# Side-chain swaps in a minibinder against a DUF2795 protein

The target is a DUF2795 domain-containing protein from Intrasporangiaceae, and the sequence used here may be just one domain of it. The binding site is a mostly helical surface, with a nonpolar middle and charged residues around the edge.

Target sequence: MTDEEVRRMTMVHPAPGTTGDRADGSLAADLADLRLVLADQSFPARQDDLIAACLGRGTPSRLCCRLAKLSREAVYDDLGQVLADVEAAALATG

Starting minibinder, 92 residues: NEEEEEEDEERFERILERLFRLIRKVYKKIKRRIRKAKEDGDDEEEYRRLEKLLRKVLRIYAYILDTMDNREKILEEAEEIMKILEELEKEV

This is the structural model for those sequences.
């Protein structure tokens, strides 16, 4: 990797794993994907119910990990509440 | 060193894949039994038993997902978790 390539990457995109593009893009894309995965989910629902939906569909681990960060005790009344907590958990750990 | 780090990562990935494969196997077996119990009109006690097994498998899955960032902990606990999953499978 040349010095010019490193500078270009560093100036536009900070080191991998710290860029806002990766974190923001990954979270936004994951939220959109979770909306699709959970589109048919019955509510009220708990973390176990959401995890089961992912497991039954063969959902990528990255998405399932997002749901695993939710409180086991929370009861969600709709998908909007789920996605809000996924976003909050991601920002808190970031 | 790098060769030792790569071997540890490969071992972790293999163990993690085995854990997820076993989880999916047990989950699918439980789901099949729940469907059959509904079709056969089995009593609520059998249905509740199967649901308890399902919740245990899902909690184990969630634990692994939440713990994946800690390779050492997963490697340390994998054998015990696999034994628990195998016992759950026998109870189905």
């Amino acid at each position: 990797m040349t010095d010019e390539e490193v500078r270009r990457m560093t100036m536009v995109h900070p080191a991998p794993g710290t860029t806002g593009d990766r974190a923001d893009g990954s979270l936004a894309a994951d939220l959109a994907d979770l909306r699709l995965v959970l589109a048919d989910q019955s509510f009220p629902a708990r973390q176990d119910d959401l995890i089961a939906a992912c497991l039954g569909r063969g959902t990528p681990s990255r998405l399932c990990c997002r749901l695993a960060k939710l409180s086991r005790e929370a009861v969600y009344d709709d998908l909007g509440q789920v996605l809000a907590d996924v976003e909050a958990a991601a920002l808190a750990t970031g | 060193n790098e060769e030792e780090e790569e071997e540890d990562e490969e071992r972790f990935e293999r163990i993690l894949e085995r854990l997820f494969r076993l989880i999916r196997k047990v989950y699918k077996k439980i789901k099949r039994r729940i469907r059959k119990a509904k079709e056969d009109g089995d009593d609520e006690e059998e249905y509740r038993r199967l649901e308890k097994l399902l919740r245990k498998v899902l909690r184990i899955y969630a634990y692994i997902l939440d713990t994946m960032d800690n390779r050492e902990k997963i490697l340390e606990e994998a054998e015990e978790i696999m034994k628990i999953l195998e016992e759950l499978e026998k109870e189905v």

Every structure here is a computed model, and every binding outcome is a prediction from those models, not a measurement.

At the start, the binder's helix 1 gathers Ile23, Arg24 and Tyr27 around the target's Leu55. On helix 2, Leu58, Tyr61 and Leu65 cover a strip running from the target's Asp48 to its Ala68, and Asp66 forms a salt bridge with the target's Lys69. Each round makes one or more swaps in the best design so far and is judged against it.

## The face from Asp48 to Leu55

Round one is R59N, and the variant's predicted grip on the target is far looser than before. The binder's Arg59, on helix 2, only grazes the target's Asp48, yet with Asn there the model finds no convincing placement for the binder. That faint contact doesn't explain so large a drop, though a long, positive side chain may suit the acidic neighbor. Arg59 stays.

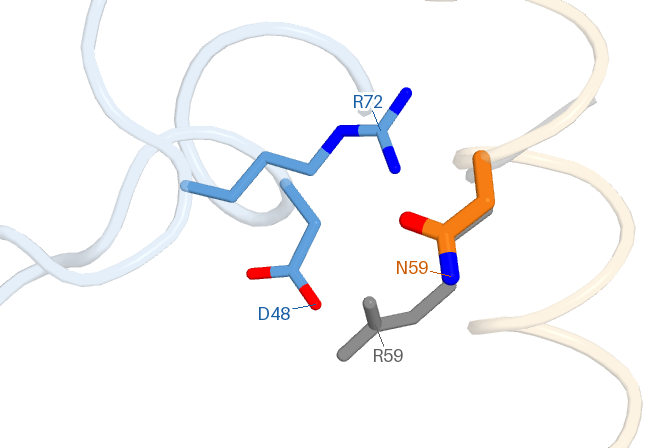
R59N near the target's Asp48 and Arg72, with the old side chain in gray, the new one in orange and target residues in blue. Only one of the repeated predictions is pictured each time, with dashes for its possible hydrogen bonds; the description keeps to bonds found in a majority of the models.

Y27N/L58A, placed in the starting design, shifts predicted binding unfavorably. The binder's Tyr27 hydrogen-bonds to the backbone of the target's Ala52 and lies against Leu55 and Gly56, while Asn keeps only Leu55. On helix 2, Ala58 still meets the target's Asp48, Ile51 and Ala52, as Leu did. The binder also repositions, and its Arg24 and Met68 lose their contacts. Both swaps remove nonpolar surface, which may be the cost, but their effects can't be separated. Neither is kept.

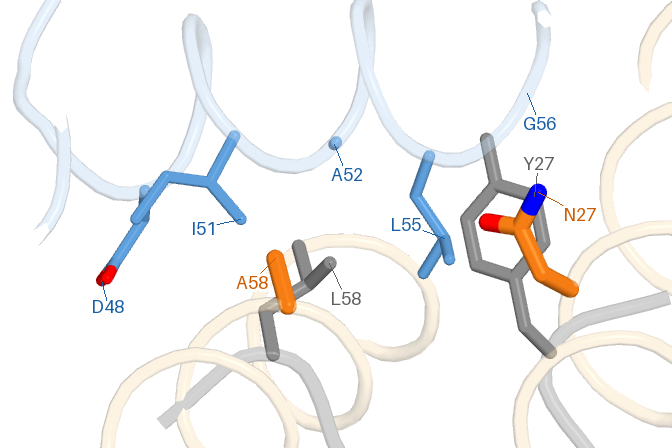
Y27N/L58A with the target's Asp48, Ile51, Ala52, Leu55 and Gly56.

Next up is A62D, and predicted binding is greatly diminished by it. The binder's Ala62, on helix 2, just brushes the target's Ala68 and Arg72, and the Asp variant has no reliable docked position. My inference is that a carboxylate is poorly tolerated so close to the target's acidic Asp48 and nonpolar Ile51. The starting design stands.

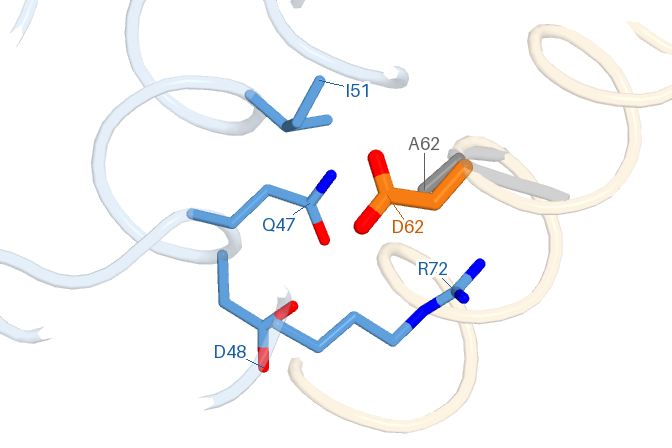
A62D, laid onto the earlier design's pose, beside the target's Gln47, Asp48, Ile51 and Arg72.

Under R59K, binding is predicted to be much worse. The binder's light touch on the target's Asp48 again gives way to a complex the model can't place with confidence. Since Lys keeps the positive charge, charge alone seems insufficient. Arg's extra reach or its flat guanidinium group, which donates several hydrogen bonds, may matter. The swap is dropped.

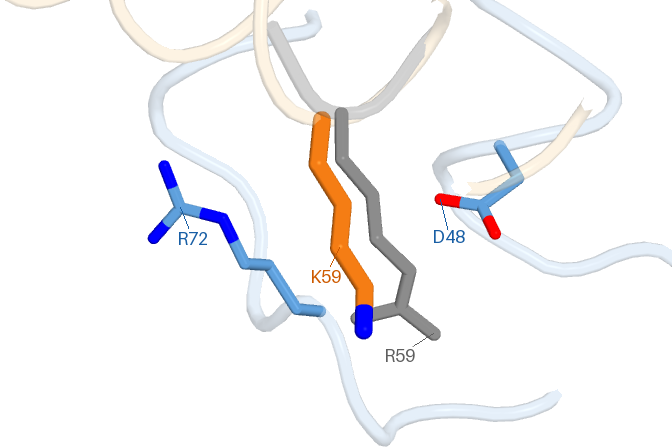
R59K next to the target's Asp48 and Arg72.

The L58V variant's modeled grip is tighter than before. The binder's Val58 sits against the same target residues as Leu did: Asp48, Ile51 and Ala52. Elsewhere, the binder's Arg24 slips off Leu55 and its Arg59 comes near the like charge of the target's Arg72, so the contacts don't account for the gain. Perhaps a compact, branched side chain seats better on this patch. This becomes the best design so far.

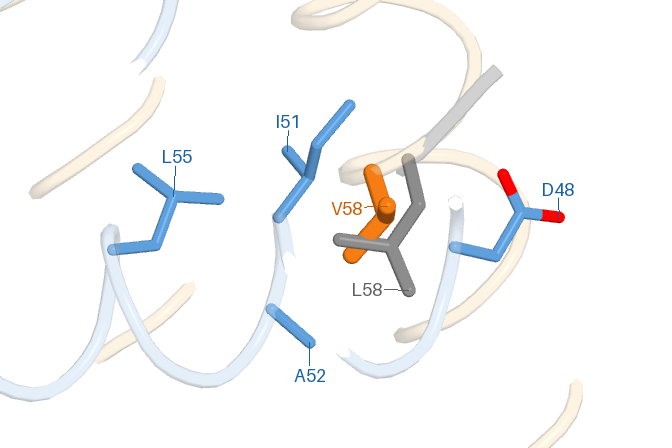
L58V against the target's Asp48, Ile51, Ala52 and Leu55.

Putting Y61M into that design moves predicted binding in the wrong direction. The binder's Tyr61, on helix 2, spans the target's Ile51, Leu55 and Cys64, and Met no longer reaches Cys64. A flexible chain probably covers this nonpolar stretch less fully than the flat Tyr ring does. Tyr61 stays.

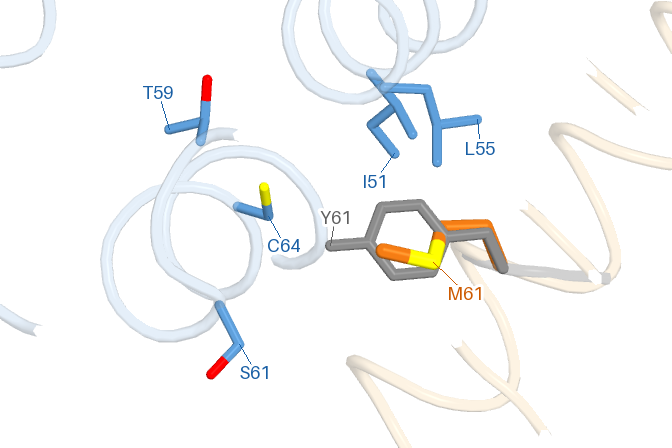
Y61M among the target's Ile51, Leu55, Thr59, Ser61 and Cys64.

## The Ser61 side and the rim

Now F20D is examined, and modeled binding is enhanced by it. On helix 1, the binder's Phe20 rests against the target's Ser61, whereas Asp accepts a hydrogen bond from it. The binder's Tyr61 also bonds to Ser61, its Tyr27 adds a bond to the backbone of the target's Gly56, and its Arg24 returns to Leu55. A small polar group plausibly suits this edge better than a bulky ring. Asp20 is carried forward with Val58.

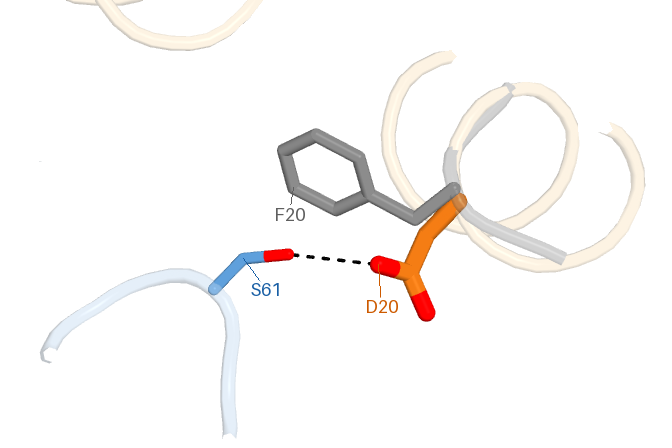
F20D beside the target's Ser61, with the old binder laid onto the new pose.

Under Y27T/R59I, predicted binding is far worse. The binder's Thr27 touches Leu55 but loses Gly56 and Tyr's hydrogen bonds to the target backbone. Its Arg59 by now forms a salt bridge with the target's Asp48, while Ile makes no lasting contact. The binder moves, and its Met68 and Asp69 let go of the target's Cys65 and Lys69. Both swaps remove polar anchors, so either could be responsible, and both are discarded.

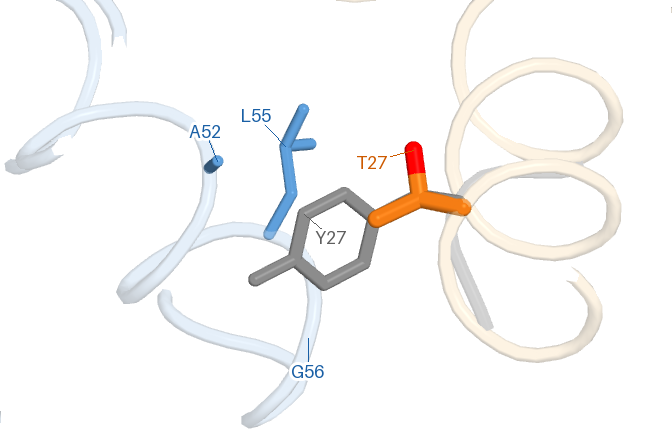
Y27T with the target's Ala52, Leu55 and Gly56, the old binder laid onto the new pose.

The E17D variant's predicted grip is about as tight as before. Neither Glu nor Asp at this helix 1 position of the binder stays in contact with the target, so shortening the side chain while keeping its charge has little to disturb. Glu17 is retained.

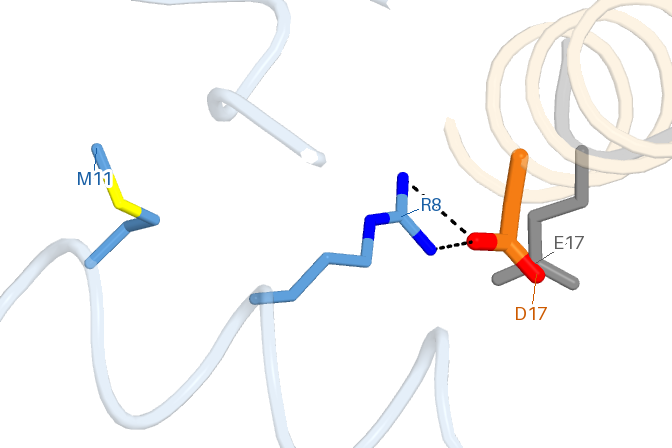
E17D shown with the target's Arg8 and Met11.

Y47L/D66Y, added to the best design so far, leaves predicted binding roughly where it was. Binder position 47, on helix 2, stays clear of the target with either residue. At 66, the salt bridge to the target's Lys69 is replaced by Tyr skimming Ala68 and Lys69. That suggests the bridge is dispensable, as pairs exposed to water often are. Neither swap is adopted.

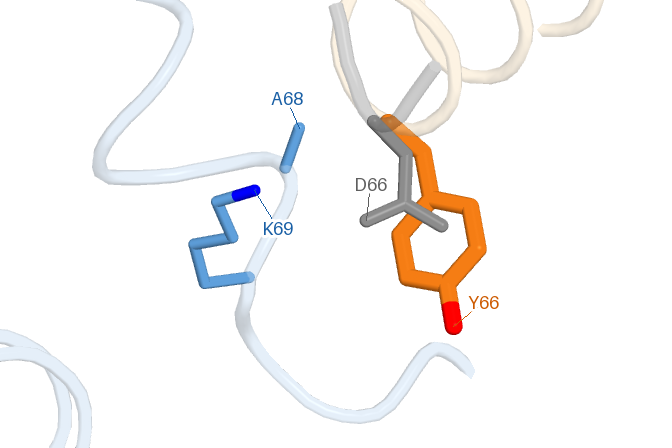
D66Y near the target's Ala68 and Lys69.

The next round tests R24Q, and predicted binding is diminished by it. The binder's Arg24 lies along the target's Leu55 and hydrogen-bonds to the backbone of Thr59, in a loop. The shorter Gln only grazes Leu55 and Gly58. The binder's Asp20 and Tyr61 also lose their bonds to the target's Ser61, and Tyr27 its bond to Gly56. Arg24 appears to steady this whole edge, and it stays.

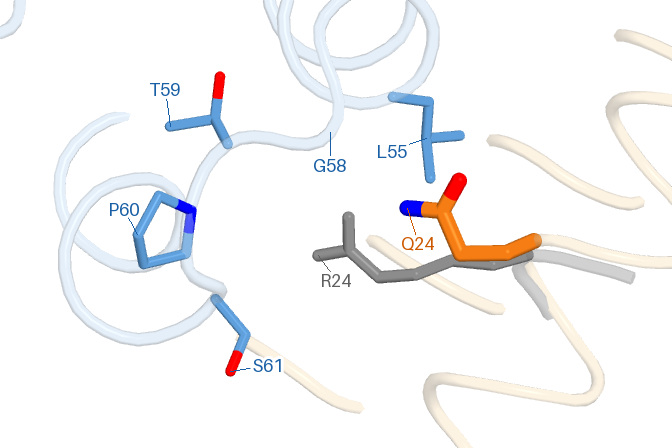
R24Q alongside the target's Leu55, Gly58, Thr59, Pro60 and Ser61.

With R24K/Y61W, binding is expected to be much worse. The binder's Lys24 hardly reaches the target's Leu55 and misses the Thr59 backbone. Its Trp61 keeps Leu55 but gives up Ile51, Cys64 and the hydrogen bond to Ser61, and the bond from Tyr27 to Gly56 goes too. Lys may lack the right geometry and Trp may be too wide, but the blame can't be divided. The pair is set aside.

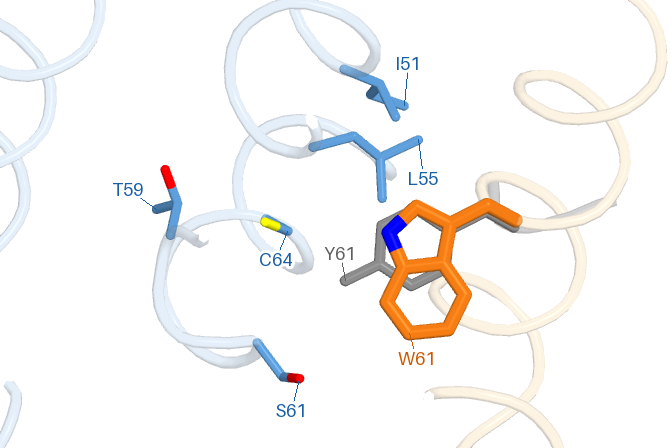
Y61W with the target's Ile51, Leu55, Thr59, Ser61 and Cys64.

## Helix 2 across Ile51, Cys65 and Ala68

The A62I/D66R variant has a tighter predicted grip than before. Where the binder's Ala62 only brushes the target's Ile51 and Ala68, Ile nestles against Gln47, Asp48 and Ile51. The binder's Arg66 trades the Lys69 salt bridge for contact with the target's Ala68 and a hydrogen bond to its backbone. These gains seem to outweigh the loss of the bonds to the target's Ser61 and of the binder's Met68 contact with Cys65. Neither swap can claim the credit alone, and both join the best design so far.

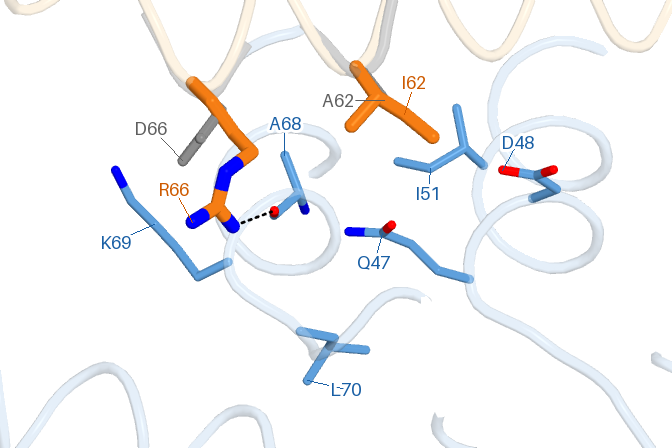
A62I/D66R with the target's Gln47, Asp48, Ile51, Ala68, Lys69 and Leu70.

I62G, introduced there, shifts modeled binding unfavorably. The binder's Gly62 keeps only a trace of contact with the target's Ile51 and none with Gln47 or Asp48. The Arg59 salt bridge and the Arg66 backbone bond disappear, although the bonds to the target's Ser61 return and the binder's Leu65 reaches Ile51. This supports a filling role for Ile62, with the caveat that Gly also tends to destabilize helices. Ile62 stays.

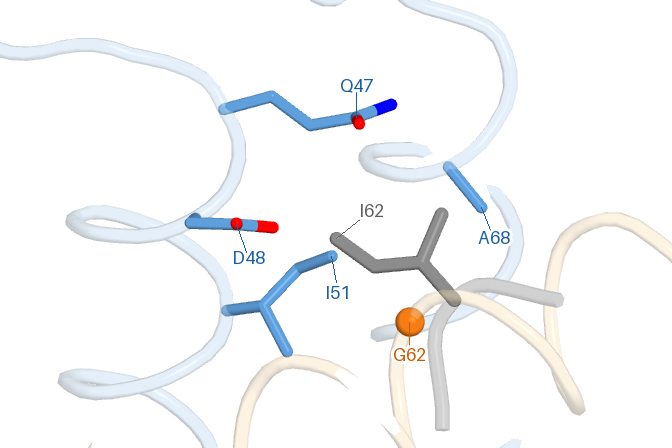
I62G facing the target's Gln47, Asp48, Ile51 and Ala68.

Here the swaps are R24A/R59Y, and predicted binding is reduced. The binder's Ala24 loses both Leu55 and the Thr59 backbone on the target. Its Tyr59 still touches the target's Arg72 and lies against Asp48, but offers that residue a neutral hydrogen bond in place of a salt bridge. The binder also settles differently. Either change could contribute, and both arginines are kept.

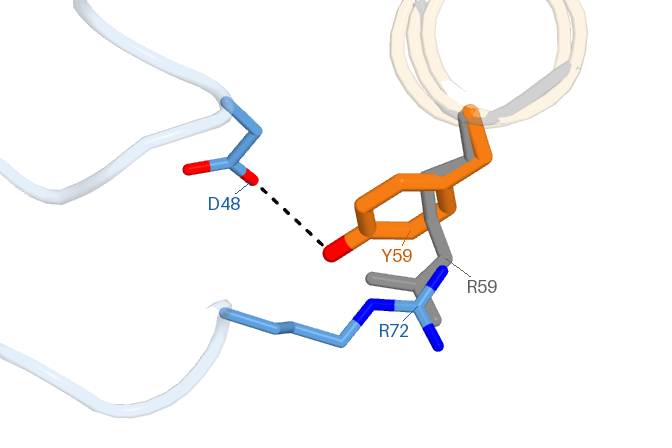
R59Y with the target's Asp48 and Arg72.

Under L65W, computed binding is far worse. The binder's Leu65 sits against the target's Cys64, Cys65 and Ala68, while Trp leaves Cys64 and reaches Ser61. The binder's Asp20 regains its bond to Ser61, and its Arg66 bonds to the target's Leu70 backbone but no longer rests on Ala68. The large ring probably fits badly in a spot shaped for Leu, and it is rejected.

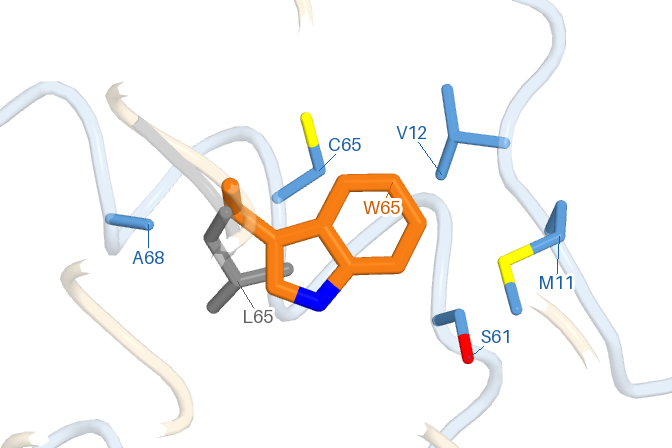
L65W with the target's Met11, Val12, Ser61, Cys65 and Ala68, the old binder laid onto the new pose.

The L65I variant's predicted grip is far looser than before. The binder's Ile65 meets the same target residues as Leu, namely Cys64, Cys65 and Ala68, so the contacts leave the drop unexplained. Ile branches closer to the backbone, and together with the Trp result this suggests that exact shape matters here. Leu65 stays.

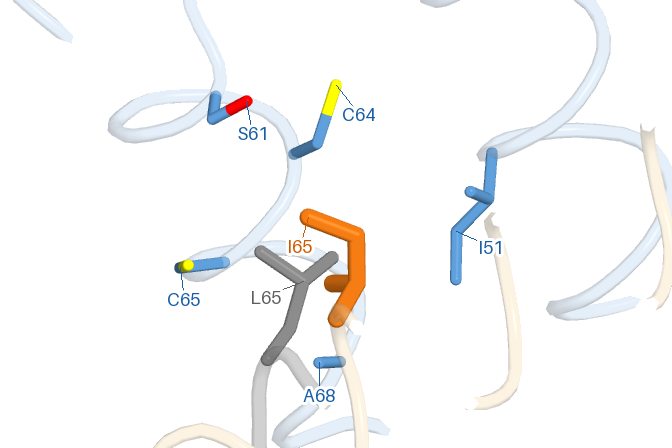
L65I among the target's Ile51, Ser61, Cys64, Cys65 and Ala68.

## The interface as a whole

The best design overall carries F20D/L58V/A62I/D66R. It is predicted to bind far better than the starting design, and its interface is modeled with confidence.

Its sequence is: NEEEEEEDEERFERILERLDRLIRKVYKKIKRRIRKAKEDGDDEEEYRRLEKLLRKVVRIYIYILRTMDNREKILEEAEEIMKILEELEKEV

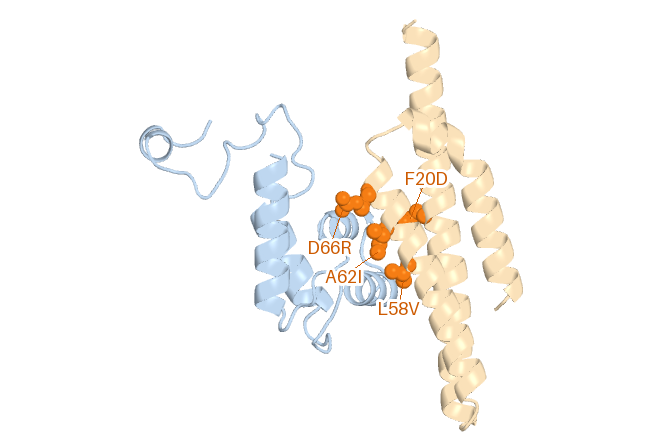
The whole final complex, with the target in pale blue, the binder in pale orange and side chains that differ from the start as orange spheres.

The predictions favor a closely fitted nonpolar center over the target's Ile51, Ala52, Leu55, Cys64 and Ala68. On the binder, that means compact Val at 58, the Tyr ring at 61, Ile at 62 and specifically Leu at 65. Ile23 and Tyr27 cover the Leu55 end, with Tyr27 also bonding to the target backbone, though Ile23 is never varied and Tyr27 only alongside other swaps.

Around that center, they favor long side chains that donate hydrogen bonds. The binder's Arg24 reaches the target's Thr59 backbone, and its Arg59 pairs with Asp48. Arg66 bonds to the target's Ala68 backbone, although that position looks more tolerant. Asp is preferred to Phe at binder position 20, even though its bond to Ser61 is absent from the final model.

The predictions argue against replacing the binder's Arg24 or Arg59, even with Lys, against Met at 61, against Asp or Gly at 62, and against Trp or Ile at 65. On this target, a swap that preserves charge or size can still cost a great deal of predicted binding.